# Fitting a nanobody to a ParE-like toxin domain

This site asks a binder to cover exposed leucine, proline and phenylalanine side chains while accommodating the aspartates, glutamines and lysine around them, polar groups that are costly to take out of water without a partner. The target is a bacterial ParE-like toxin domain-containing protein, and the binder is a 119-residue nanobody. Nothing here was measured: structures and outcomes alike are computational predictions.

Target sequence: MNSRTTIQFRKLFADLPEQVQEQTRSAYRQFTKDPTHPSLRFKKVHPDLPIYSARISKNYRAVGQLDGDTIIWFWVGSHAEYDKLLGQL

Starting nanobody: QLQLVESGGGLVQPGGSLRLSCEASGSFSSIVFNAWYRQAPGKQRELVAWISRTGNTYYADSVKGRFTISRDNAKNTVYLQMNSLRPEDTAIYYCAALDLGSKRATIHWGKGTPVTVSS

The predicted pose of the binder on its target:
Amino acid sequence: MNSRTTIQFRKLFADLPEQVQEQTRSAYRQFTKDPTHPSLRFKKVHPDLPIYSARISKNYRAVGQLDGDTIIWFWVGSHAEYDKLLGQL
Amino acid sequence: QLQLVESGGGLVQPGGSLRLSCEASGSFSSIVFNAWYRQAPGKQRELVAWISRTGNTYYADSVKGRFTISRDNAKNTVYLQMNSLRPEDTAIYYCAALDLGSKRATIHWGKGTPVTVSS
């Protein structure tokens, strides 16, 4: 599975605390190595649209769109903001 | 803000065709999905089709082989070509777009265009 990030993802990433940025880089490397690794909790989070989430840390999540064989990460942030994002979908 | 306007609905006989259009008031550059939903009287709204930014598509089983979704980025318009229409396709058809252009992802909905298939 190929992985890419959007400009919006990278802007959100830049606003994260430094520790969370490193956790995000670690999760991204783990996803590239093995997207099925249990720590990632990679799963579909919308019943109709190909929207997926992965765990960055206890309190942080990333969200992406599966498009063919590529996951396009478009959002990263706190679990609280993640819950709000999913509630809009 | 992005606004979506559907057109092309109407009354058609079984076996007929219609082409729905969904025109956006702005660029599709931040839109990752465009979708068509429909809602028949007394039923829940259901997904009909979606198209991704790179052109991948999905169709509900009930419309597969009869409907085609397409996207024209130059015109900021999404189409639904509906062929071999059946009475059970009667519904209000809504276009939707998942927009990543803000800090919070947003689903934009059109107001709907009615389609009636009857003899």
């Amino acid at each position: 599975m190929n992985s890419r990030t959007t400009i919006q993802f990278r802007k959100l990433f830049a606003d994260l605390p430094e520790q969370v940025q490193e956790q995000t880089r670690s999760a991204y490397r783990q996803f590239t190595k093995d997207p099925t690794h249990p720590s990632l909790r990679f799963k579909k989070v919308h019943p109709d649209l190909p929207i997926y989430s992965a765990r960055i840390s206890k309190n942080y999540r990333a969200v992406g769109q599966l498009d063919g064989d590529t996951i396009i990460w478009f959002w990263v942030g706190s679990h609280a903001e993640y819950d709000k994002l999913l509630g809009q979908l | 803000q992005l606004q979506l306007v559907e057109s092309g609905g109407g009354l058609v006989q079984p076996g007929g065709s219609l082409r729905l259009s969904c025109e956006a008031s702005g660029s599709f550059s931040s839109i990752v999905f465009n979708a068509w939903y429909r809602q028949a009287p007394g039923k829940q709204r259901e997904l009909v089709a979606w198209i991704s930014r790179t052109g991948n598509t999905y169709y509900a089983d009930s419309v597969k082989g009869r409907f085609t979704i397409s996207r024209d980025n130059a015109k900021n318009t999404v189409y639904l070509q509906m062929n071999s229409l059946r009475p059970e396709d009667t519904a209000i058809y809504y276009c939707a777009a998942l927009d990543l252009g803000s800090k919070r992802a947003t689903i934009h909905w059109g107001k709907g265009t009615p389609v009636t298939v009857s003899s």

Numbering is sequential along each chain and follows no antibody scheme. Residues belong to the nanobody unless marked as the target's. Each candidate is made from, and compared with, the best design so far, called the parent sequence.

## The three CDRs across the site

The first candidate is Val32Lys/Ser52Glu/Ala105Tyr. Val32 in CDR1 rests on target Gln65, Ser52 in CDR2 hydrogen-bonds to target Asp67, and Ala105 in CDR3 lies against target Leu85. Predicted binding is weaker. The complex cannot be modelled reliably, so no single mutation can be blamed, though all three put larger side chains at contact positions.

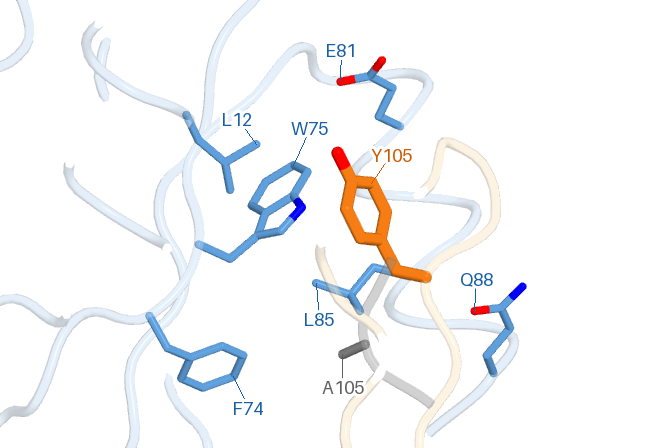
Ala105Tyr, with the old side chain gray, the new one orange, and target residues including Phe74, Leu85 and Gln88 blue. Here and below, any dashes link polar atoms that lie close in one sampled model; the text goes by what most predictions agree on, which may be fewer bonds.

Phe33Tyr/Ser52Asp/Leu100Ile changes the same serine, along with Phe33, which covers target Pro50 and Ile51, and Leu100, which meets target Phe74. This is a poorer predicted binder, with no dependable placement. Repulsion between Asp52 and target Asp67 is one possible cause.

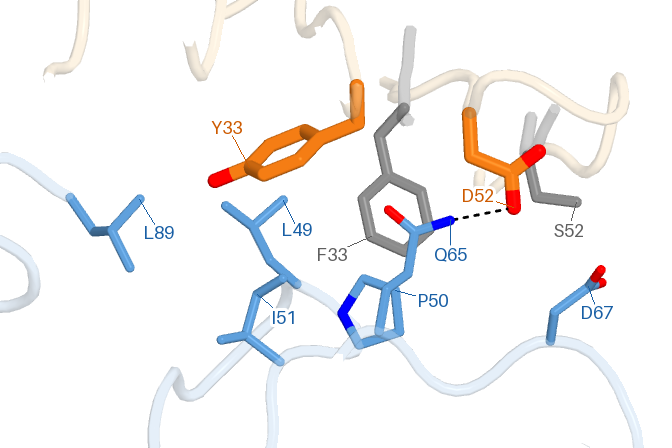
Phe33Tyr and Ser52Asp with target Pro50, Ile51 and Asp67.

In Thr54Arg/Ile107Leu, the old threonine touches and hydrogen-bonds to target Asp67, and the isoleucine contacts target Leu89. The modelled interaction gets stronger, and this becomes the parent sequence. Arg54 holds target Asp67 through its backbone and also bonds to target Thr70, while Leu107 spans target Leu49 and Leu89. Framework Tyr37 gains a hydrogen bond to target Asp48, although Leu98 and Lys103 lose contacts. Either mutation could be helping by reaching more of the surface.

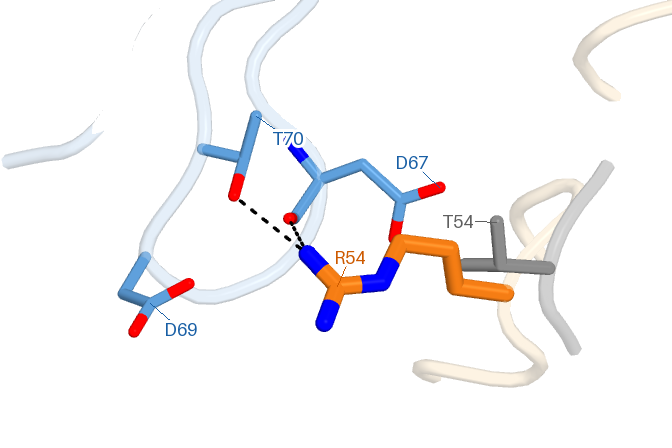
Thr54Arg beside target Asp67, Asp69 and Thr70.

Arg54Gln then replaces that arginine, the partner of target Asp67 and Thr70. The result is a predicted loss, and the binding geometry becomes uncertain. Glutamine can hydrogen-bond but is neutral, which suggests that arginine's charge or reach suits this acidic stretch.

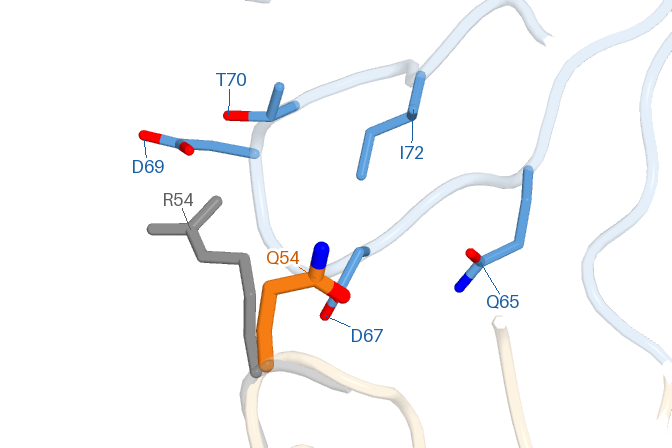
Arg54Gln laid onto the parent's pose, near target Asp67, Asp69 and Thr70.

## CDR2, CDR3 and the polar edges

Gly101Ser adds a side chain where CDR3 only grazes target Gln8. Predicted binding is about the same, so Gly101 stays. Ser101 bonds to that glutamine through its backbone, but an exposed hydrogen bond may simply replace one to water.

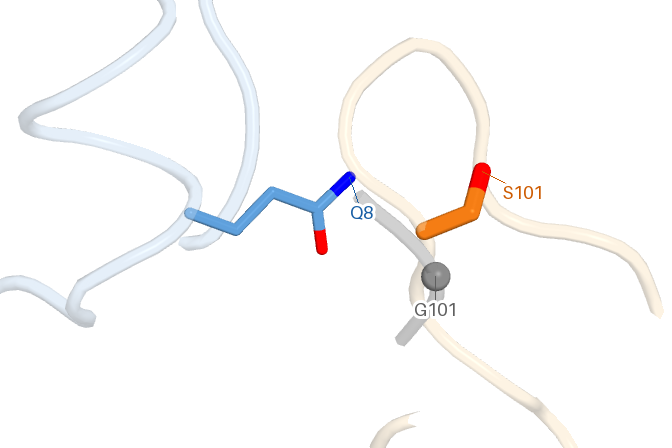
Gly101Ser next to target Gln8.

Ser52Arg/Arg53Gly/Leu98Val alters the serine bonded to target Asp67 and two marginal contacts: Arg53 near that aspartate, and Leu98 near target Ile51 and Leu89. The candidate is expected to be a much weaker binder, and it has no trustworthy pose. Arginine may be too large for position 52 despite its complementary charge, or glycine may loosen the loop.

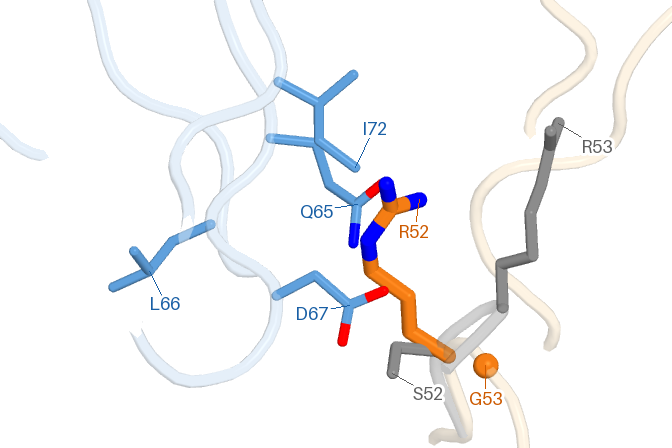
Ser52Arg and Arg53Gly overlaid on the parent's pose, with target Gln65, Asp67 and Ile72.

Phe33Ser/Trp50Ile/Arg54Asn replaces the arginine at target Asp67 and Thr70 and both rings covering target Leu49 and Pro50; Trp50 also bonds to the backbone of target Asp48. The modelled interaction weakens. Ser33 now bonds to target Gln65 and Asn54 to target Asp67, while Ile50 keeps only target Leu49. The new polar contacts probably fail to repay the lost aromatic cover and positive charge.

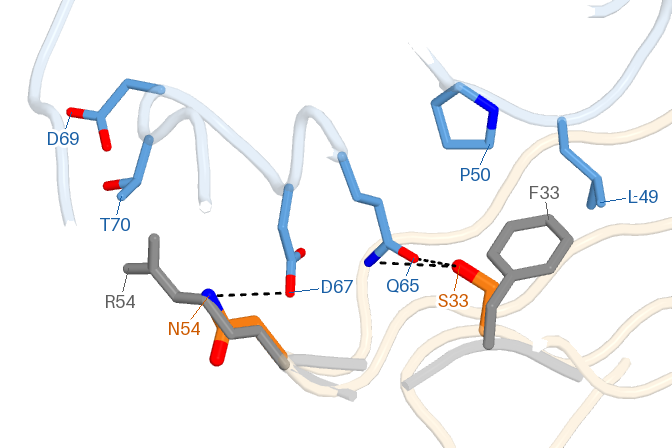
Arg54Asn and Phe33Ser among target Leu49, Pro50, Gln65 and Asp67.

Lys103Thr changes a CDR3 lysine that forms a salt bridge with target Asp15. Predicted binding holds level, and the lysine is kept. Thr103 makes a backbone hydrogen bond to target Gln8, so either this compensates or the bridge is worth little.

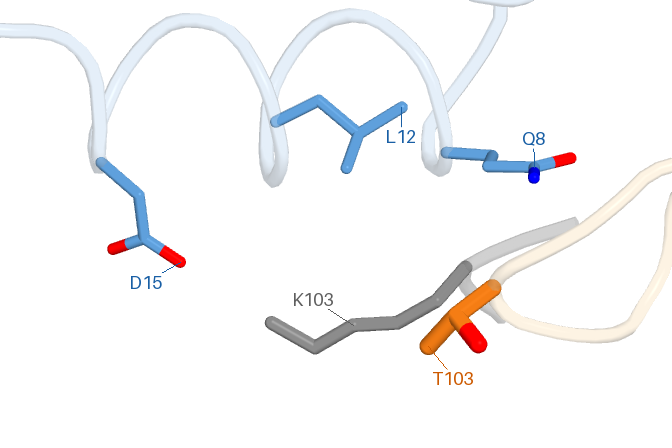
Lys103Thr with target Gln8, Leu12 and Asp15.

Ser52Lys/Arg54Lys/Asn56Tyr substitutes the CDR2 residues that hydrogen-bond to target Asp67. A large predicted loss follows, with no well-defined complex. Positive charge alone seems insufficient here, and the shape of the hydrogen-bonding groups probably matters.

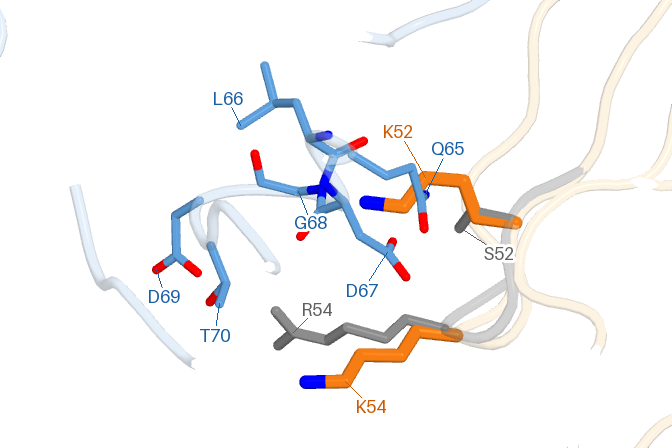
Arg54Lys and Ser52Lys placed on the parent's pose, around target Asp67, Asp69 and Thr70.

Ser52Gly/Arg104Asn takes away the hydroxyl facing target Asp67 and changes an arginine that skims target Glu81 and Gln88. Predicted binding is weaker. Gly52 and Asn104 make only glancing contact, and the nanobody shifts, losing the bonds from Tyr37 and Trp50 to target Asp48. Ser52 may help set the orientation, though its mutation is not isolated.

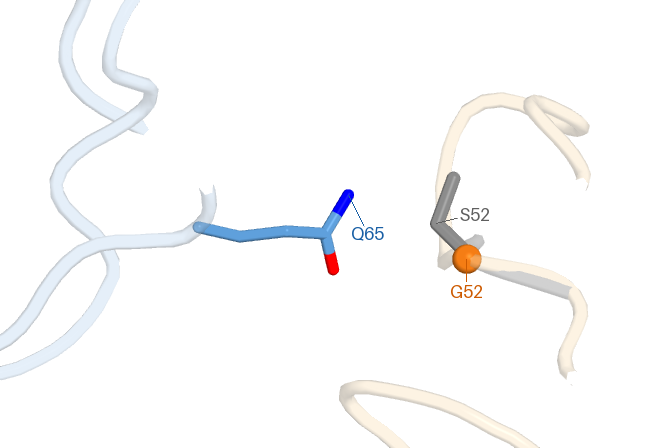
Ser52Gly near target Gln65, with the old binder laid onto the new pose.

Asn56Gly removes another side chain bonded to target Asp67, this time alone. It gives a poorer predicted binder. Gly56 hardly reaches the aspartate, and the bonds from Arg54 to target Thr70 and from Tyr37 to target Asp48 also go, despite added CDR3 contacts. The asparagine plausibly steadies its surroundings as well as supplying its own bond.

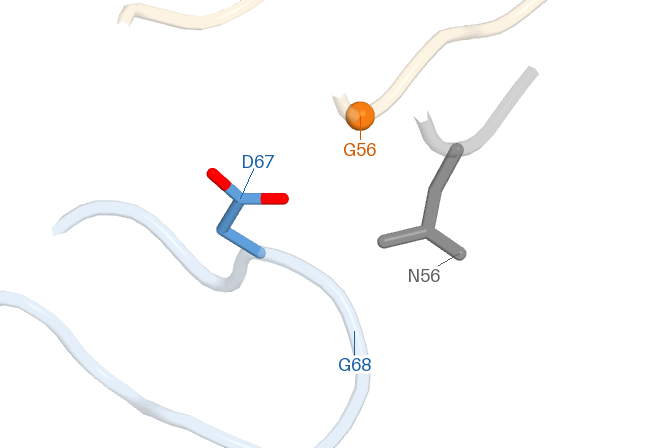
Asn56Gly beside target Asp67 and Gly68.

## Around the target's Phe74 and C-terminus

Ala105Asp changes a methyl group that, in the parent sequence, sits against target Phe74. The modelled interaction gets far weaker. No reliable structure emerges, but burying a carboxylate against a nonpolar surface would be expected to carry a heavy desolvation cost.

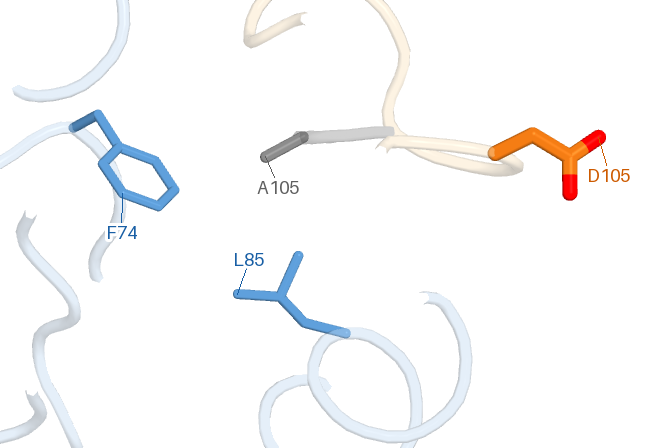
Ala105Asp superposed on the parent's pose, with target Phe74 and Leu85.

Val32Leu lengthens a CDR1 side chain that now just brushes target Gln65. Predicted binding is much stronger, and the mutation is carried forward. Leu32 lies against target Gln65 and Phe74, Leu98 joins it on that ring, and Leu100 settles onto target Thr6 and Gln8. Better nonpolar packing appears to outweigh the hydrogen bonds lost from Trp50 to target Asp48 and from Arg54 to target Asp67.

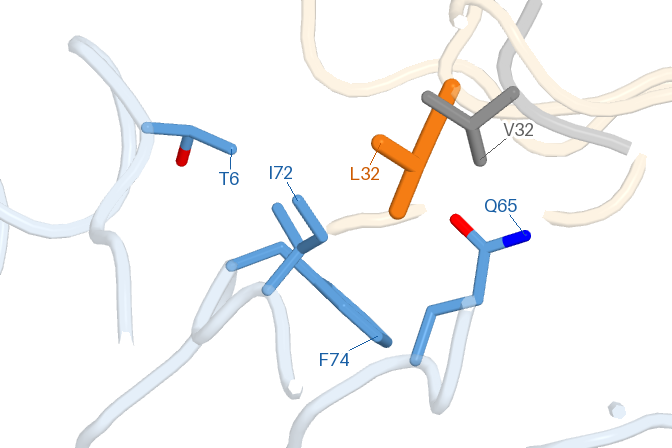
Val32Leu among target Thr6, Gln65, Ile72 and Phe74.

Leu107Trp enlarges the residue spanning target Leu49 and Leu89. This is a much poorer predicted binder. Trp107 keeps both partners and adds packing and a backbone bond to target Gln88, while elsewhere hydrogen bonds are both lost and regained. The contacts do not explain so large a drop, though the indole may be hard to accommodate.

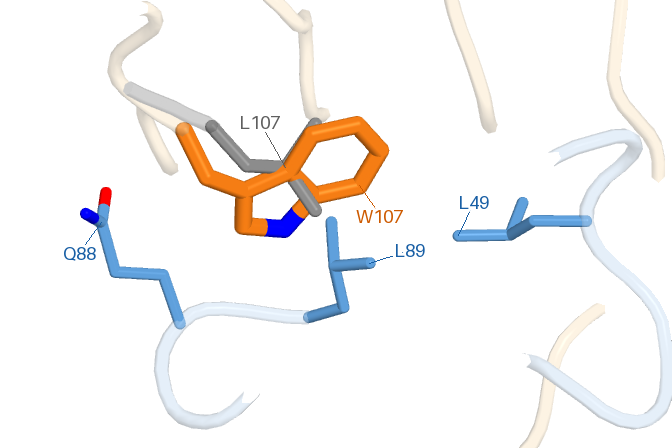
Leu107Trp with target Leu49, Gln88 and Leu89.

## The target's Pro50 loop and helices

Tyr58Ile changes a CDR2 residue with no consistent target contact. It brings a predicted gain and enters the parent sequence. Ile58 meets target Pro50, and Leu47 and Trp50 close onto target Leu49, although Tyr37 loses its bond to target Asp48. A compact aliphatic side chain probably fits this loop better than the phenol does.

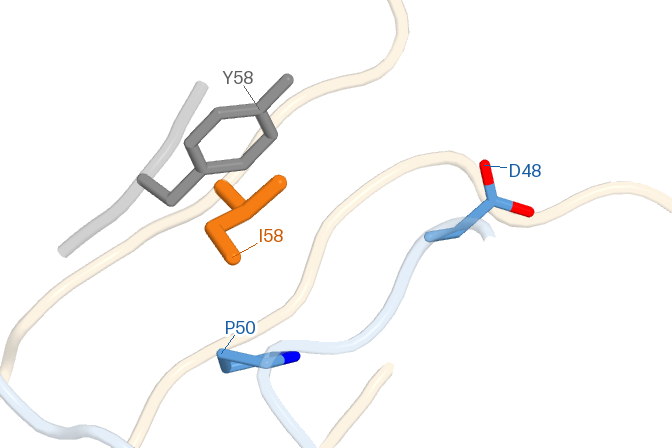
Tyr58Ile beside target Asp48 and Pro50.

Ala105Gly removes the methyl from a residue whose backbone now bonds to target Gln88. Predicted binding is far weaker. Gly105 retains only a faint contact with target Leu85, and the links from Leu100 to target Gln8 and from Lys103 to target Asp15 disappear. Alanine may offer the right small nonpolar volume while restraining CDR3 as glycine cannot.

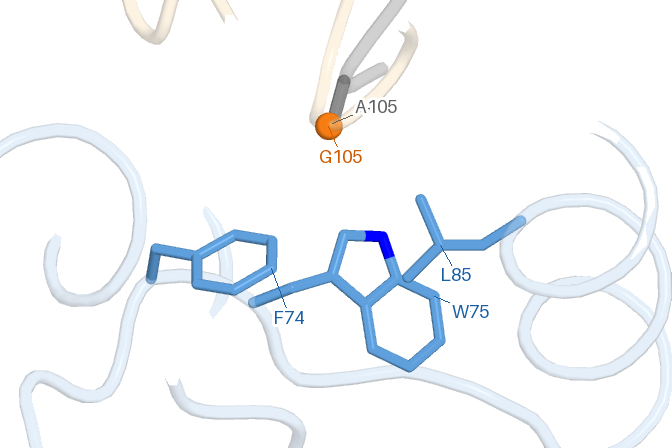
Ala105Gly with target Phe74, Trp75 and Leu85.

In Arg53Asp/Ile58Leu/Ser102Asp, the isoleucine rests on target Pro50, while the arginine and serine lightly touch target Asp67 and Gln8, respectively. The modelled interaction strengthens, and all three mutations are kept. Leu58 stays on the proline, Asp102 forms a salt bridge with target Lys11, and Ser30 and Gly101 bond to target Gln8. However, Asp53 lies near the like charge of target Asp67, and Arg54 lets go of target Thr70, so not every mutation need be helping.

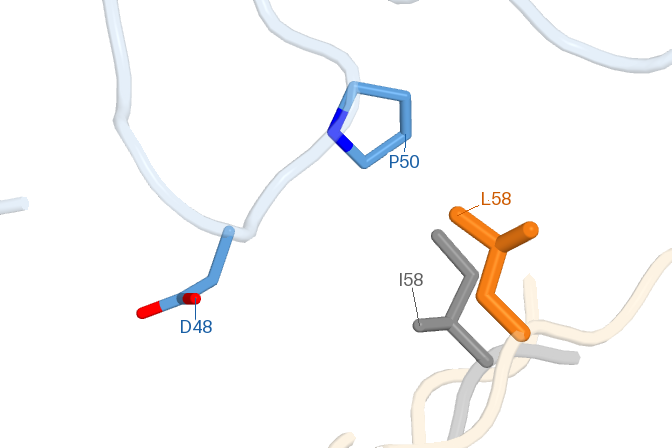
Ile58Leu next to target Asp48 and Pro50.

Asp102Asn neutralizes the partner of target Lys11. Predicted binding is essentially unchanged, and Asp102 remains. Asn102 hydrogen-bonds to the same lysine, suggesting that a full charge is unnecessary there.

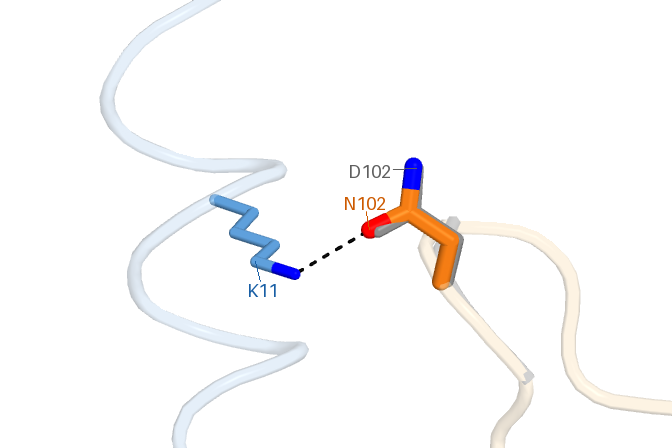
Asp102Asn with target Lys11.

## The whole interface

The best design of the series carries Val32Leu/Arg53Asp/Thr54Arg/Tyr58Leu/Ser102Asp/Ile107Leu. Its interface is confidently modelled, and it is expected to be a much stronger binder than the starting nanobody.

Its sequence: QLQLVESGGGLVQPGGSLRLSCEASGSFSSILFNAWYRQAPGKQRELVAWISDRGNTLYADSVKGRFTISRDNAKNTVYLQMNSLRPEDTAIYYCAALDLGDKRATLHWGKGTPVTVSS

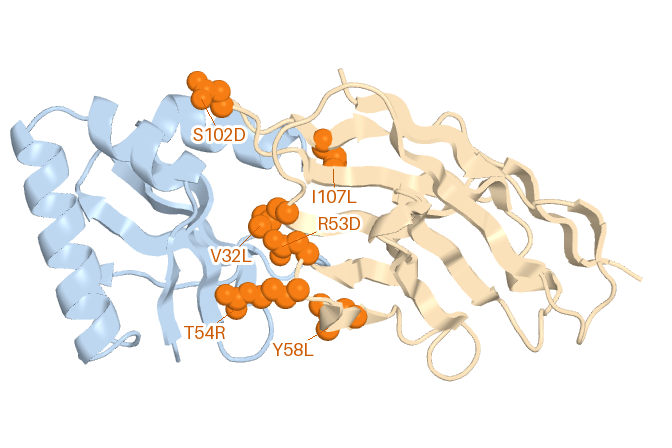
The final complex, with the target pale blue, the nanobody pale orange and the side chains that differ from the start as orange spheres.

The predictions favor a closely fitted nonpolar core. Leucines at 32, 98 and 100 surround target Phe74, with Leu32 giving the clearest single gain. Phe33, Leu47, Trp50 and an aliphatic residue at 58 cover the target's Leu49–Pro50 loop. Near the target's C-terminus, alanine is strongly preferred to glycine or aspartate at 105, and leucine to tryptophan at 107.

Around target Asp67, they favor the small hydrogen-bond donors Ser52 and Asn56, with arginine at 54. Every candidate that replaces Ser52 is a predicted loss, though each carries other mutations too. Positions 101 to 103, facing the target's Gln8–Asp15 helix, tolerate the polar substitutions tried. What the predictions disfavor is stripping the aromatic cover, disturbing the donors around target Asp67, and adding charge, flexibility or bulk where CDR3 meets the target's nonpolar surface.